# Fitting a nanobody to an Hfx-Cass5 protein

The target is an integron cassette protein with an Hfx-Cass5 domain, from an unclassified Flavobacterium. The sequence used here may be just one domain of it.

Target: MTDAIAEIGIDDMGRLFVRPAQQTFPHIYRTASEVHWDAARGYLYAPAALKGWTRQQWYSHIIDVVRLEAYCMLEVTAATRFINLEEGFGS

Starting nanobody: QVQLVESGGGLVQAGGSLRLSCVVSGSVTRVISLGWYRQAPGKQRELVAAIVGSFLEIYVDSVKGRFTISKDNAKKTVYLQMNSLKPEDTADYFCNLRRKTSGTTNVWGQGTQVTVSS

Predicted starting complex, target first:
Amino acid sequence: MTDAIAEIGIDDMGRLFVRPAQQTFPHIYRTASEVHWDAARGYLYAPAALKGWTRQQWYSHIIDVVRLEAYCMLEVTAATRFINLEEGFGS
Amino acid sequence: QVQLVESGGGLVQAGGSLRLSCVVSGSVTRVISLGWYRQAPGKQRELVAAIVGSFLEIYVDSVKGRFTISKDNAKKTVYLQMNSLKPEDTADYFCNLRRKTSGTTNVWGQGTQVTVSS
């Protein structure tokens, strides 16, 4: 199945998170994957400690774990919001 | 005022390549994302690729492995390298910049047409 991504960002605990538009994944966590579900906030997240990975690698890992383990393709759309990610451009 | 000017579109045979450029002018602060969207006739504008923050490159599944987004901060330019082009990639391609103001502000270019012949 396919669901849109409502938000991607960094939460107030410094964790990369991905909020699905409609689906929930309360049983997604496996120790080896370190992809978690925050039921109170309604999103998937990676650990704050990056453990030698880049945040790009963690983002791709979240998407892959949900695709492979939950059979759900999470897709960025024009409506996807990006949270706490602003920076300067051009110098 | 922030302005975006796209270039590099054109007609190309299937399997060919094109490189799109988007030059950003004006004062640019608090950028959330830089991206490419496309719109085919009769369809809604869709994300193709985006650079988000300092660390994420995001692609729609249909272009993964074929398209590459990049930027040159010194030139204030965003690129889309399009390889292994298919007729389904035919669309107007629009550069987009999202920036944080009191909310989120989108800036759009005027678009550049890409036509892929079979």

The site includes a helix carrying target Gln56 and Tyr59, a strand carrying Phe82, and a tail that mixes hydrophobic Leu85 and Phe89 with acidic Glu86 and Glu87.

All structures and binding changes here come from computation, with nothing measured at the bench. Each mutant is compared with the template, the best design so far. Residues are numbered sequentially along each chain, without an antibody scheme, and CDR1 to CDR3 are the nanobody's binding loops.

## CDR1 and the target's tail

What happens with I32M in CDR1 and G53K in CDR2?

Prediction: The mutant binds much more weakly. In the template, binder Ile32 rests against target Phe82 and Glu86, while Gly53 grazes target Leu85 and Glu87. The mutant cannot be placed reliably, so the cause stays open.

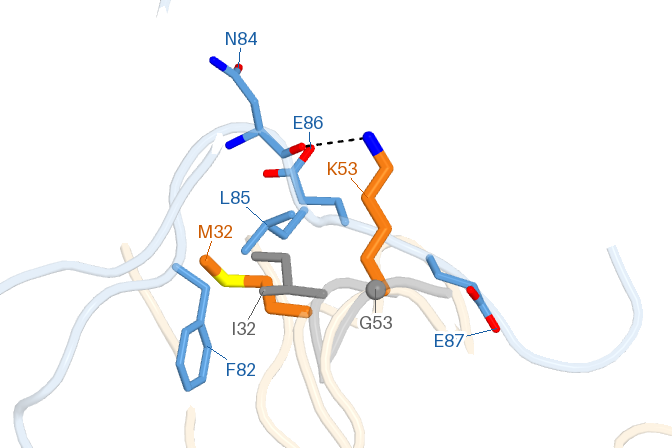
I32M and G53K near target Phe82 and Glu86, with old side chains gray, new ones orange and target residues blue. The close-ups each come from a single predicted structure, whose polar contacts are dashed; the description keeps to bonds found in a majority of the models.

How do R30K and V31N, neighbours in CDR1, fare?

Prediction: Binding weakens. Binder Arg30 forms a salt bridge with target Glu86, which lysine fails to keep despite its charge. Asn31 preserves a hydrogen bond to target Glu87 but gives up valine's hydrophobic contact with target Phe89. Either loss could matter.

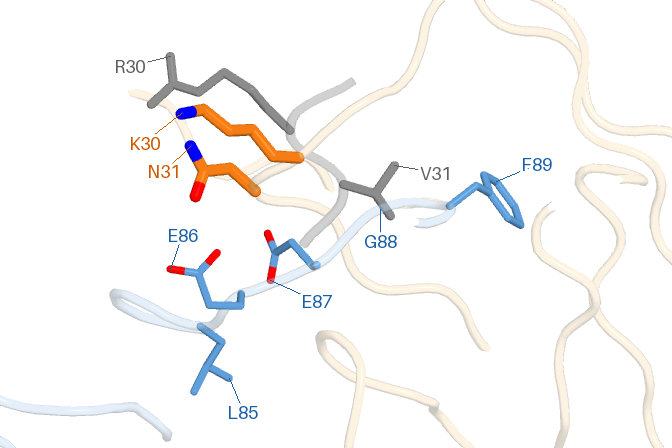
R30K and V31N beside target Glu86, Glu87 and Phe89.

What about aromatic rings, with R30Y in CDR1 and R98F in CDR3?

Prediction: This pair binds more weakly. The salt bridge to target Glu86 disappears. Binder Arg98 touches target Phe82 and hydrogen-bonds to the backbone of Ala78 and Thr80, whereas phenylalanine has no side-chain donor and finds no lasting partner.

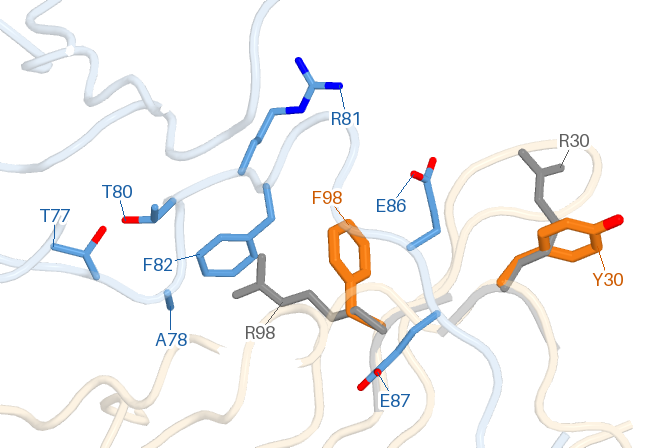
R30Y and R98F with target Ala78, Thr80, Phe82 and Glu86.

Do the conservative CDR1 substitutions I32L and L34V matter?

Prediction: Binding is about the same. Binder Leu32 still meets target Phe82 and Glu86, and Val34 still meets target Phe89, suggesting some latitude in hydrophobic shape.

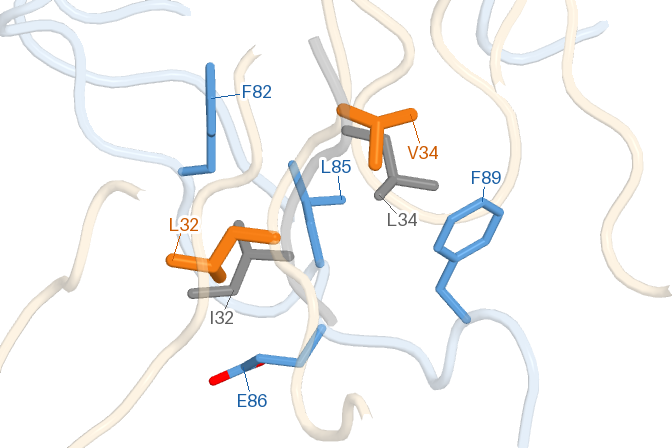
I32L and L34V facing target Phe82, Glu86 and Phe89.

## CDR2 and the target's helix

What if L34V is paired with I58A in CDR2?

Prediction: The nanobody binds more weakly. Its Ile58 spans target Tyr59, Val76 and Phe82, but alanine reaches only Val76. Binder Val34 keeps its contact with target Phe89, so lost packing at 58 is a plausible cause, though not an isolated one.

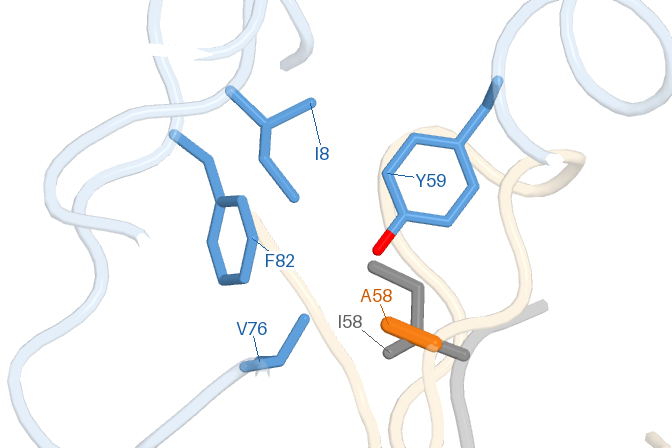
I58A among target Tyr59, Val76 and Phe82.

How does the polar substitution L56Q affect CDR2?

Prediction: Binding is weaker. Binder Leu56 lies against target Gln56 and Tyr59. Glutamine may suit that aromatic neighbour less well, but the mutant's modelled position is too uncertain to tell.

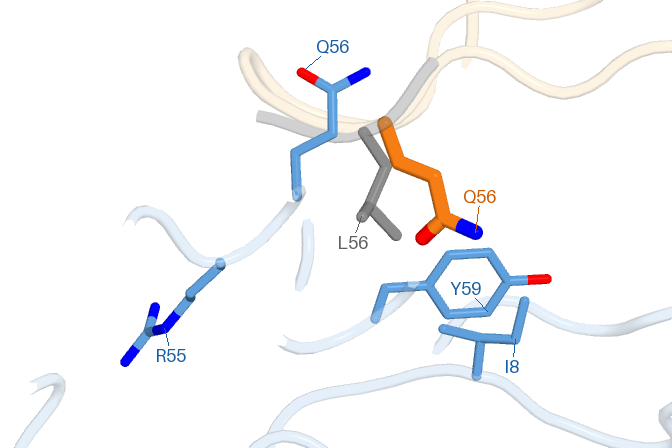
L56Q near target Gln56 and Tyr59.

And L56M, which stays hydrophobic?

Prediction: It also binds more weakly. Methionine keeps target Tyr59 but trades target Gln56 for Ile8. Together, these mutants suggest that leucine's branched shape matters as well as its hydrophobicity.

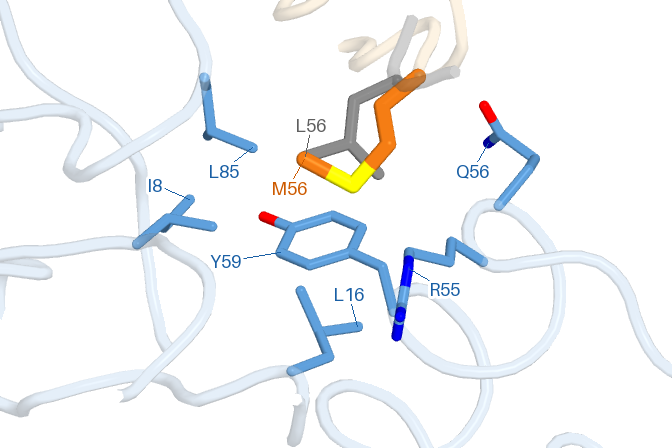
L56M with target Ile8, Gln56 and Tyr59.

## Around target Phe82 and Leu85

What does trimming a carbon from CDR1 with I32V do?

Prediction: The mutant binds more tightly and becomes the template. Valine retains target Phe82 and Glu86. Elsewhere, binder Arg98 gains a hydrogen bond to the target's Thr77 backbone, and binder Asp61 no longer sits close to the like-charged target Glu75. Those shifts also accompany the neutral I32L/L34V pair, so they do not fully explain the gain.

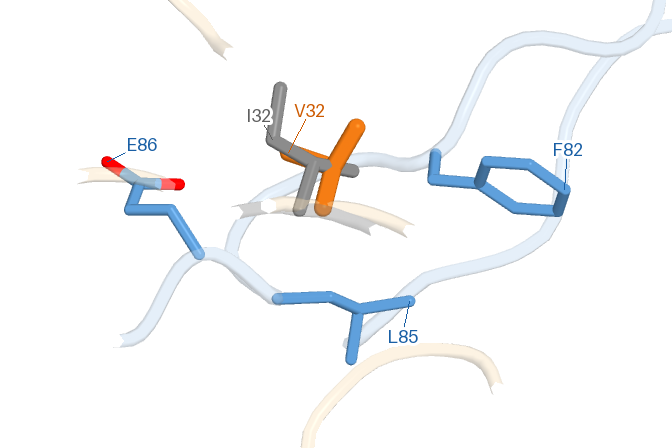
I32V beside target Phe82, Leu85 and Glu86.

What follows from F55L in CDR2 plus R98S in CDR3?

Prediction: Binding weakens. Binder Phe55 touches target Leu16, Arg55 and Leu85, while leucine keeps only Leu85. Serine loses all of binder Arg98's hydrogen bonds and packing against the target. The effects cannot be separated.

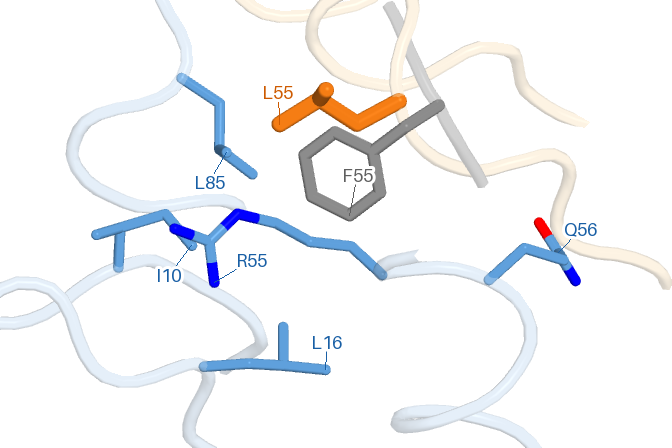
F55L near target Leu16, Arg55 and Leu85.

How about L34Q in CDR1 with F55E in CDR2?

Prediction: This mutant binds more weakly. Binder Gln34 still touches target Phe89, and Glu55 touches target Arg55 without forming a salt bridge. Binder Leu56 loses target Tyr59. Polar groups may be a poor match for these partly hydrophobic patches.

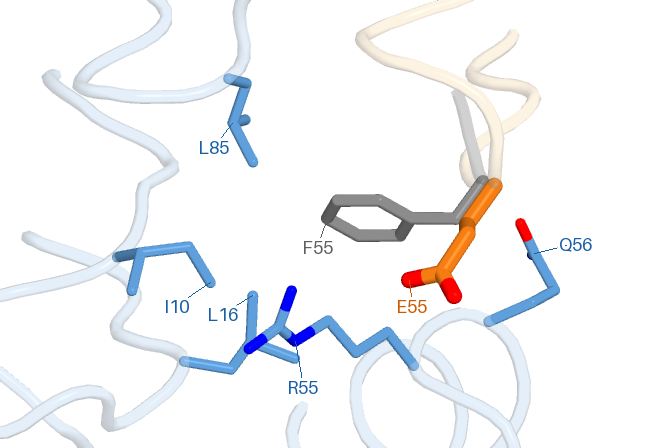
F55E with target Leu16, Arg55 and Leu85.

What if F55G removes that side chain altogether?

Prediction: Binding is essentially unchanged. The ring's contacts vanish and glycine only brushes target Gln56, but binder Gly53 gains a backbone hydrogen bond with target Leu85, perhaps compensating. The template keeps Phe55.

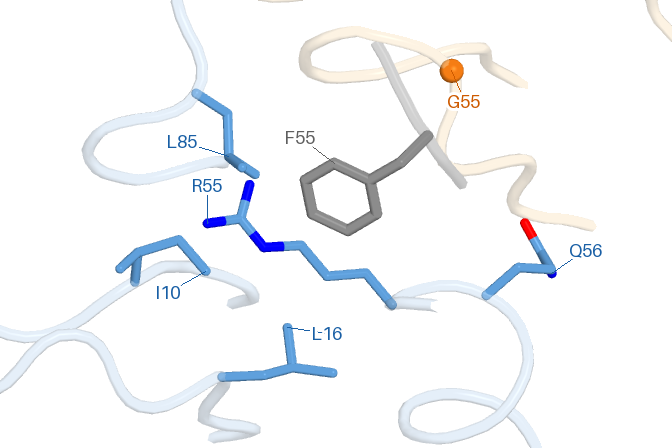
F55G near target Arg55, Gln56 and Leu85.

How do the slightly larger CDR1 residues of V28I and S33N fare?

Prediction: They bind much more weakly. Binder Val28's backbone hydrogen bond with target Phe89 gives way to simple packing, while Asn33 stays on target Phe82. Binder Arg30 also loses contact with target Glu86 and its backbone bond to Glu87, suggesting a shifted loop.

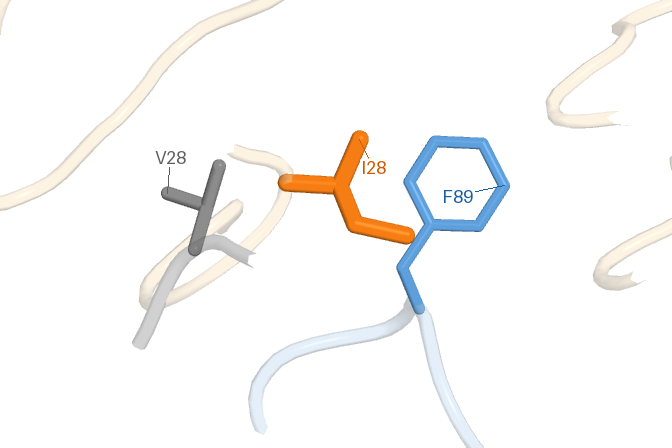
V28I beside target Phe89.

What comes of V52A in CDR2 together with N106D in CDR3?

Prediction: The pair binds more tightly, and both join I32V in the template. Binder Ala52 keeps valine's contact with target Phe82, and binder Ala50 now reaches that ring too. Position 106 has no stable contact before or after. A smaller residue at 52 may let the surfaces settle closer, but neither substitution can be credited alone.

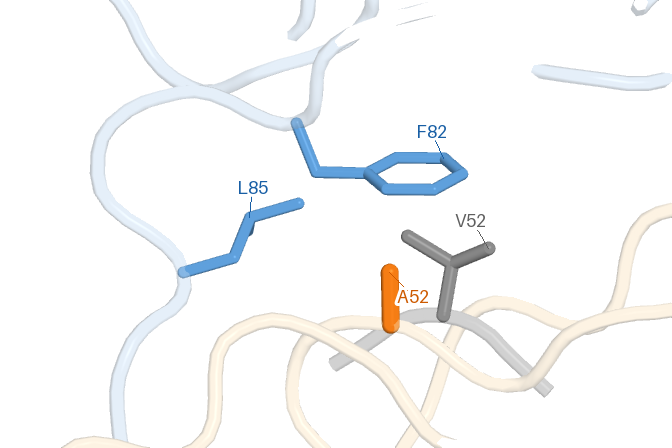
V52A facing target Phe82 and Leu85.

What does adding a ring to CDR2 with G53Y do?

Prediction: Binding is far weaker. Binder Gly53 skims target Leu85 and Glu87, so tyrosine may lack room, although there is no dependable model of this complex to show it.

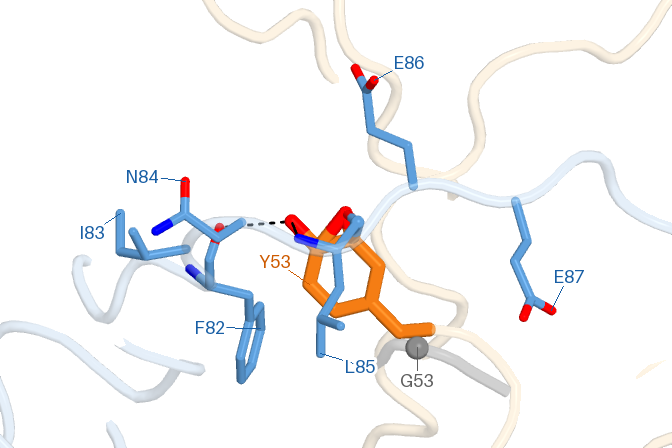
G53Y near target Leu85 and Glu87.

How does F55G behave on the current template?

Prediction: It binds much more tightly and is carried forward. The ring's packing against target Arg55 and Leu85 goes, but binder Ser54 forms a backbone hydrogen bond with Leu85, and binder Ala52 nestles against the same residue. Binder Val31 also gains target Phe89. Since F55G is neutral before V52A and N106D, its benefit appears to depend on them, perhaps because a slimmer CDR2 can lie along the tail.

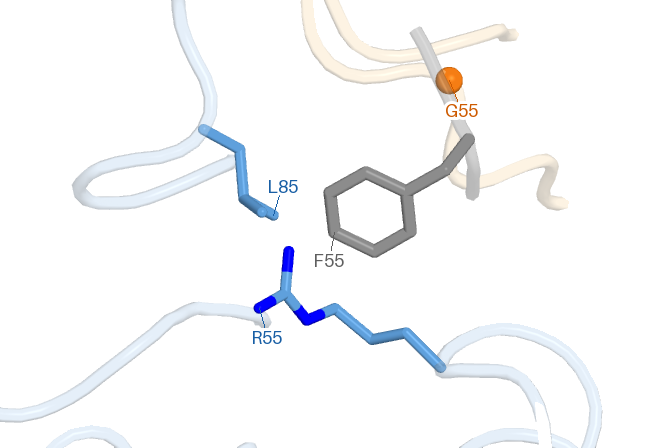
F55G with target Arg55 and Leu85.

## The loops along target Leu85 to Phe89

What is the effect of V32L in CDR1?

Prediction: The mutant binds much more weakly. Like valine, leucine only grazes target Phe82, Leu85 and Glu86, now adding Asn84. However, binder Ser54 loses its backbone bond with target Leu85, and binder Val31 leaves target Phe89. Leucine is tolerated earlier alongside L34V, so this rearranged interface may be less forgiving.

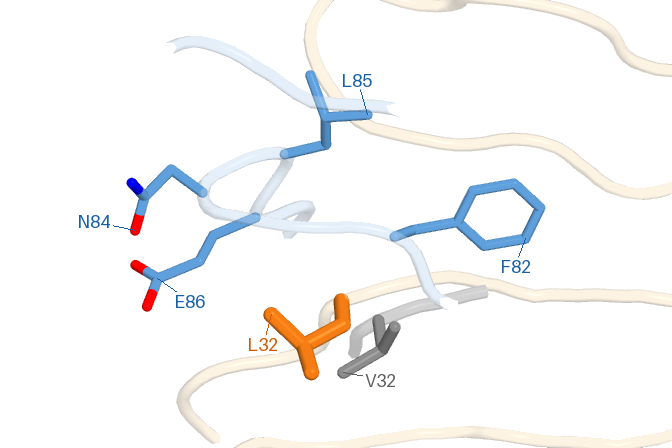
V32L among target Phe82, Asn84, Leu85 and Glu86.

What about R30H in CDR1 with K100N in CDR3?

Prediction: Binding weakens. In this template, binder Lys100 supplies the salt bridge to target Glu86, while Arg30 makes only glancing contact. Histidine touches that glutamate, but asparagine has no persistent partner. The lost charge pair is a possible explanation.

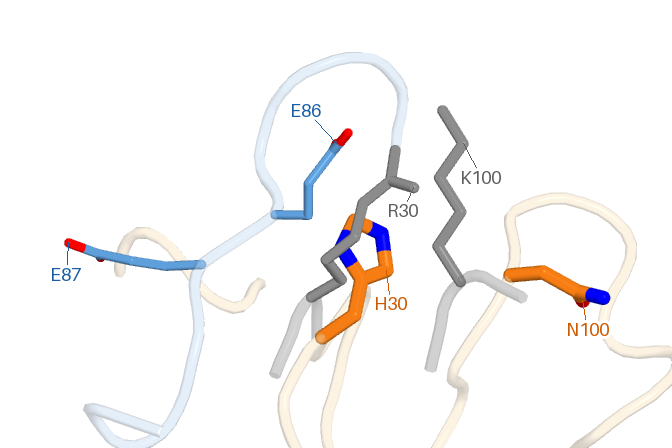
R30H and K100N beside target Glu86 and Glu87.

Does restoring isoleucine to CDR1 with V32I change anything?

Prediction: Binding holds about level, and valine stays. Isoleucine makes fuller contact with target Phe82 without altering contacts elsewhere. Both residues branch close to the backbone, a shape this template seems to prefer over leucine's.

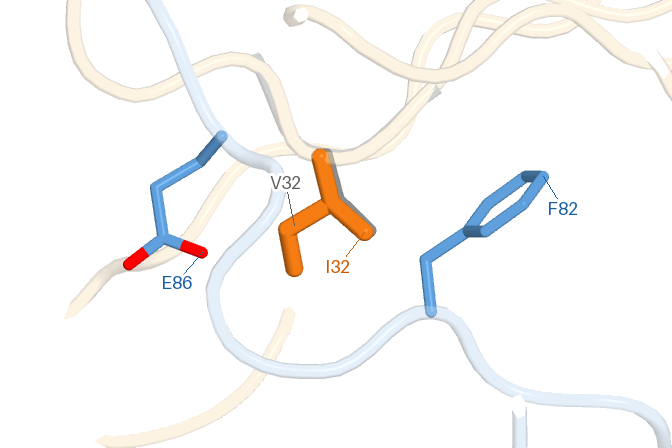
V32I near target Phe82 and Glu86.

How does CDR2 respond to G53W?

Prediction: The nanobody binds far more weakly. Tryptophan reaches target Glu87 and Phe89, but binder positions 53 and 54 each lose hydrogen bonding to the target's Leu85 backbone. Its bulk probably pushes the loop out of register.

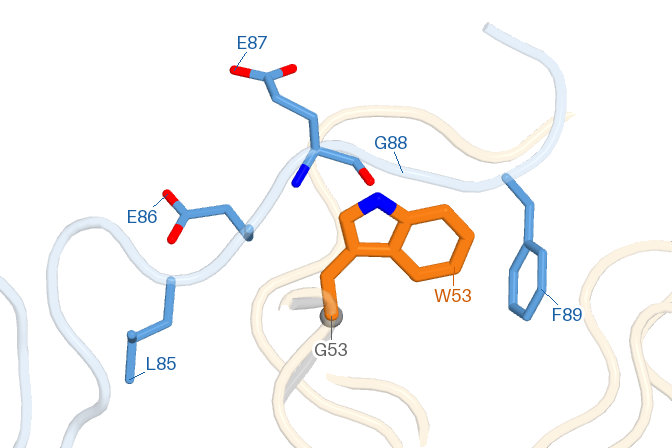
G53W with target Leu85, Glu87 and Phe89.

## The whole interface

The best design carries I32V, V52A, F55G and N106D. It is predicted to bind much more tightly than the starting nanobody, and its interface is modelled with confidence.

Final nanobody: QVQLVESGGGLVQAGGSLRLSCVVSGSVTRVVSLGWYRQAPGKQRELVAAIAGSGLEIYVDSVKGRFTISKDNAKKTVYLQMNSLKPEDTADYFCNLRRKTSGTTDVWGQGTQVTVSS

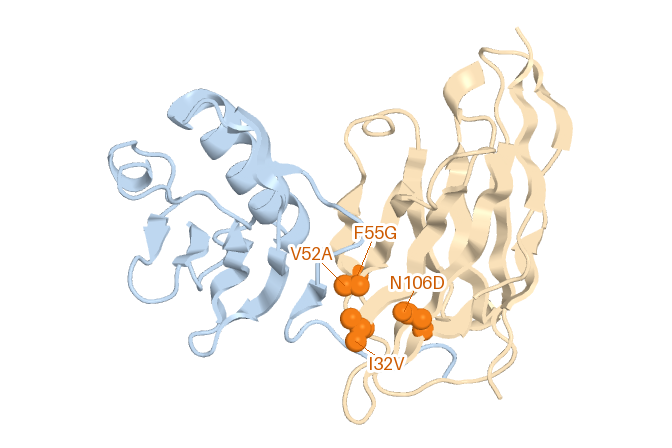
The final complex, with the target pale blue, the binder pale orange and side chains that differ from the start as orange spheres.

The predictions favor a binder that follows the backbone of the target's tail. Binder Val28 and Val31 hydrogen-bond through their own backbones to target Phe89 and Glu87, while binder Gly53 and Ser54 do so with target Leu85. A compact CDR2 suits this arrangement, with alanine at 52 and glycine at 53 and 55.

Hydrophobic side chains surround those bonds. Binder Val24, Val31 and Leu34 cover target Phe89, and binder Leu56 and Ile58 meet target Tyr59. Binder position 32 does best with valine or isoleucine, and a positive charge, here Lys100, pairs with target Glu86.

The predictions argue against bulk at binder position 53, glutamine or methionine at 56, and leucine at 32 once CDR2 is compact. On the less direct evidence of paired substitutions, they also disfavor shortening Ile58, replacing Arg98 in the earlier templates, enlarging 28 and 33 together, or leaving target Glu86 without a charged partner.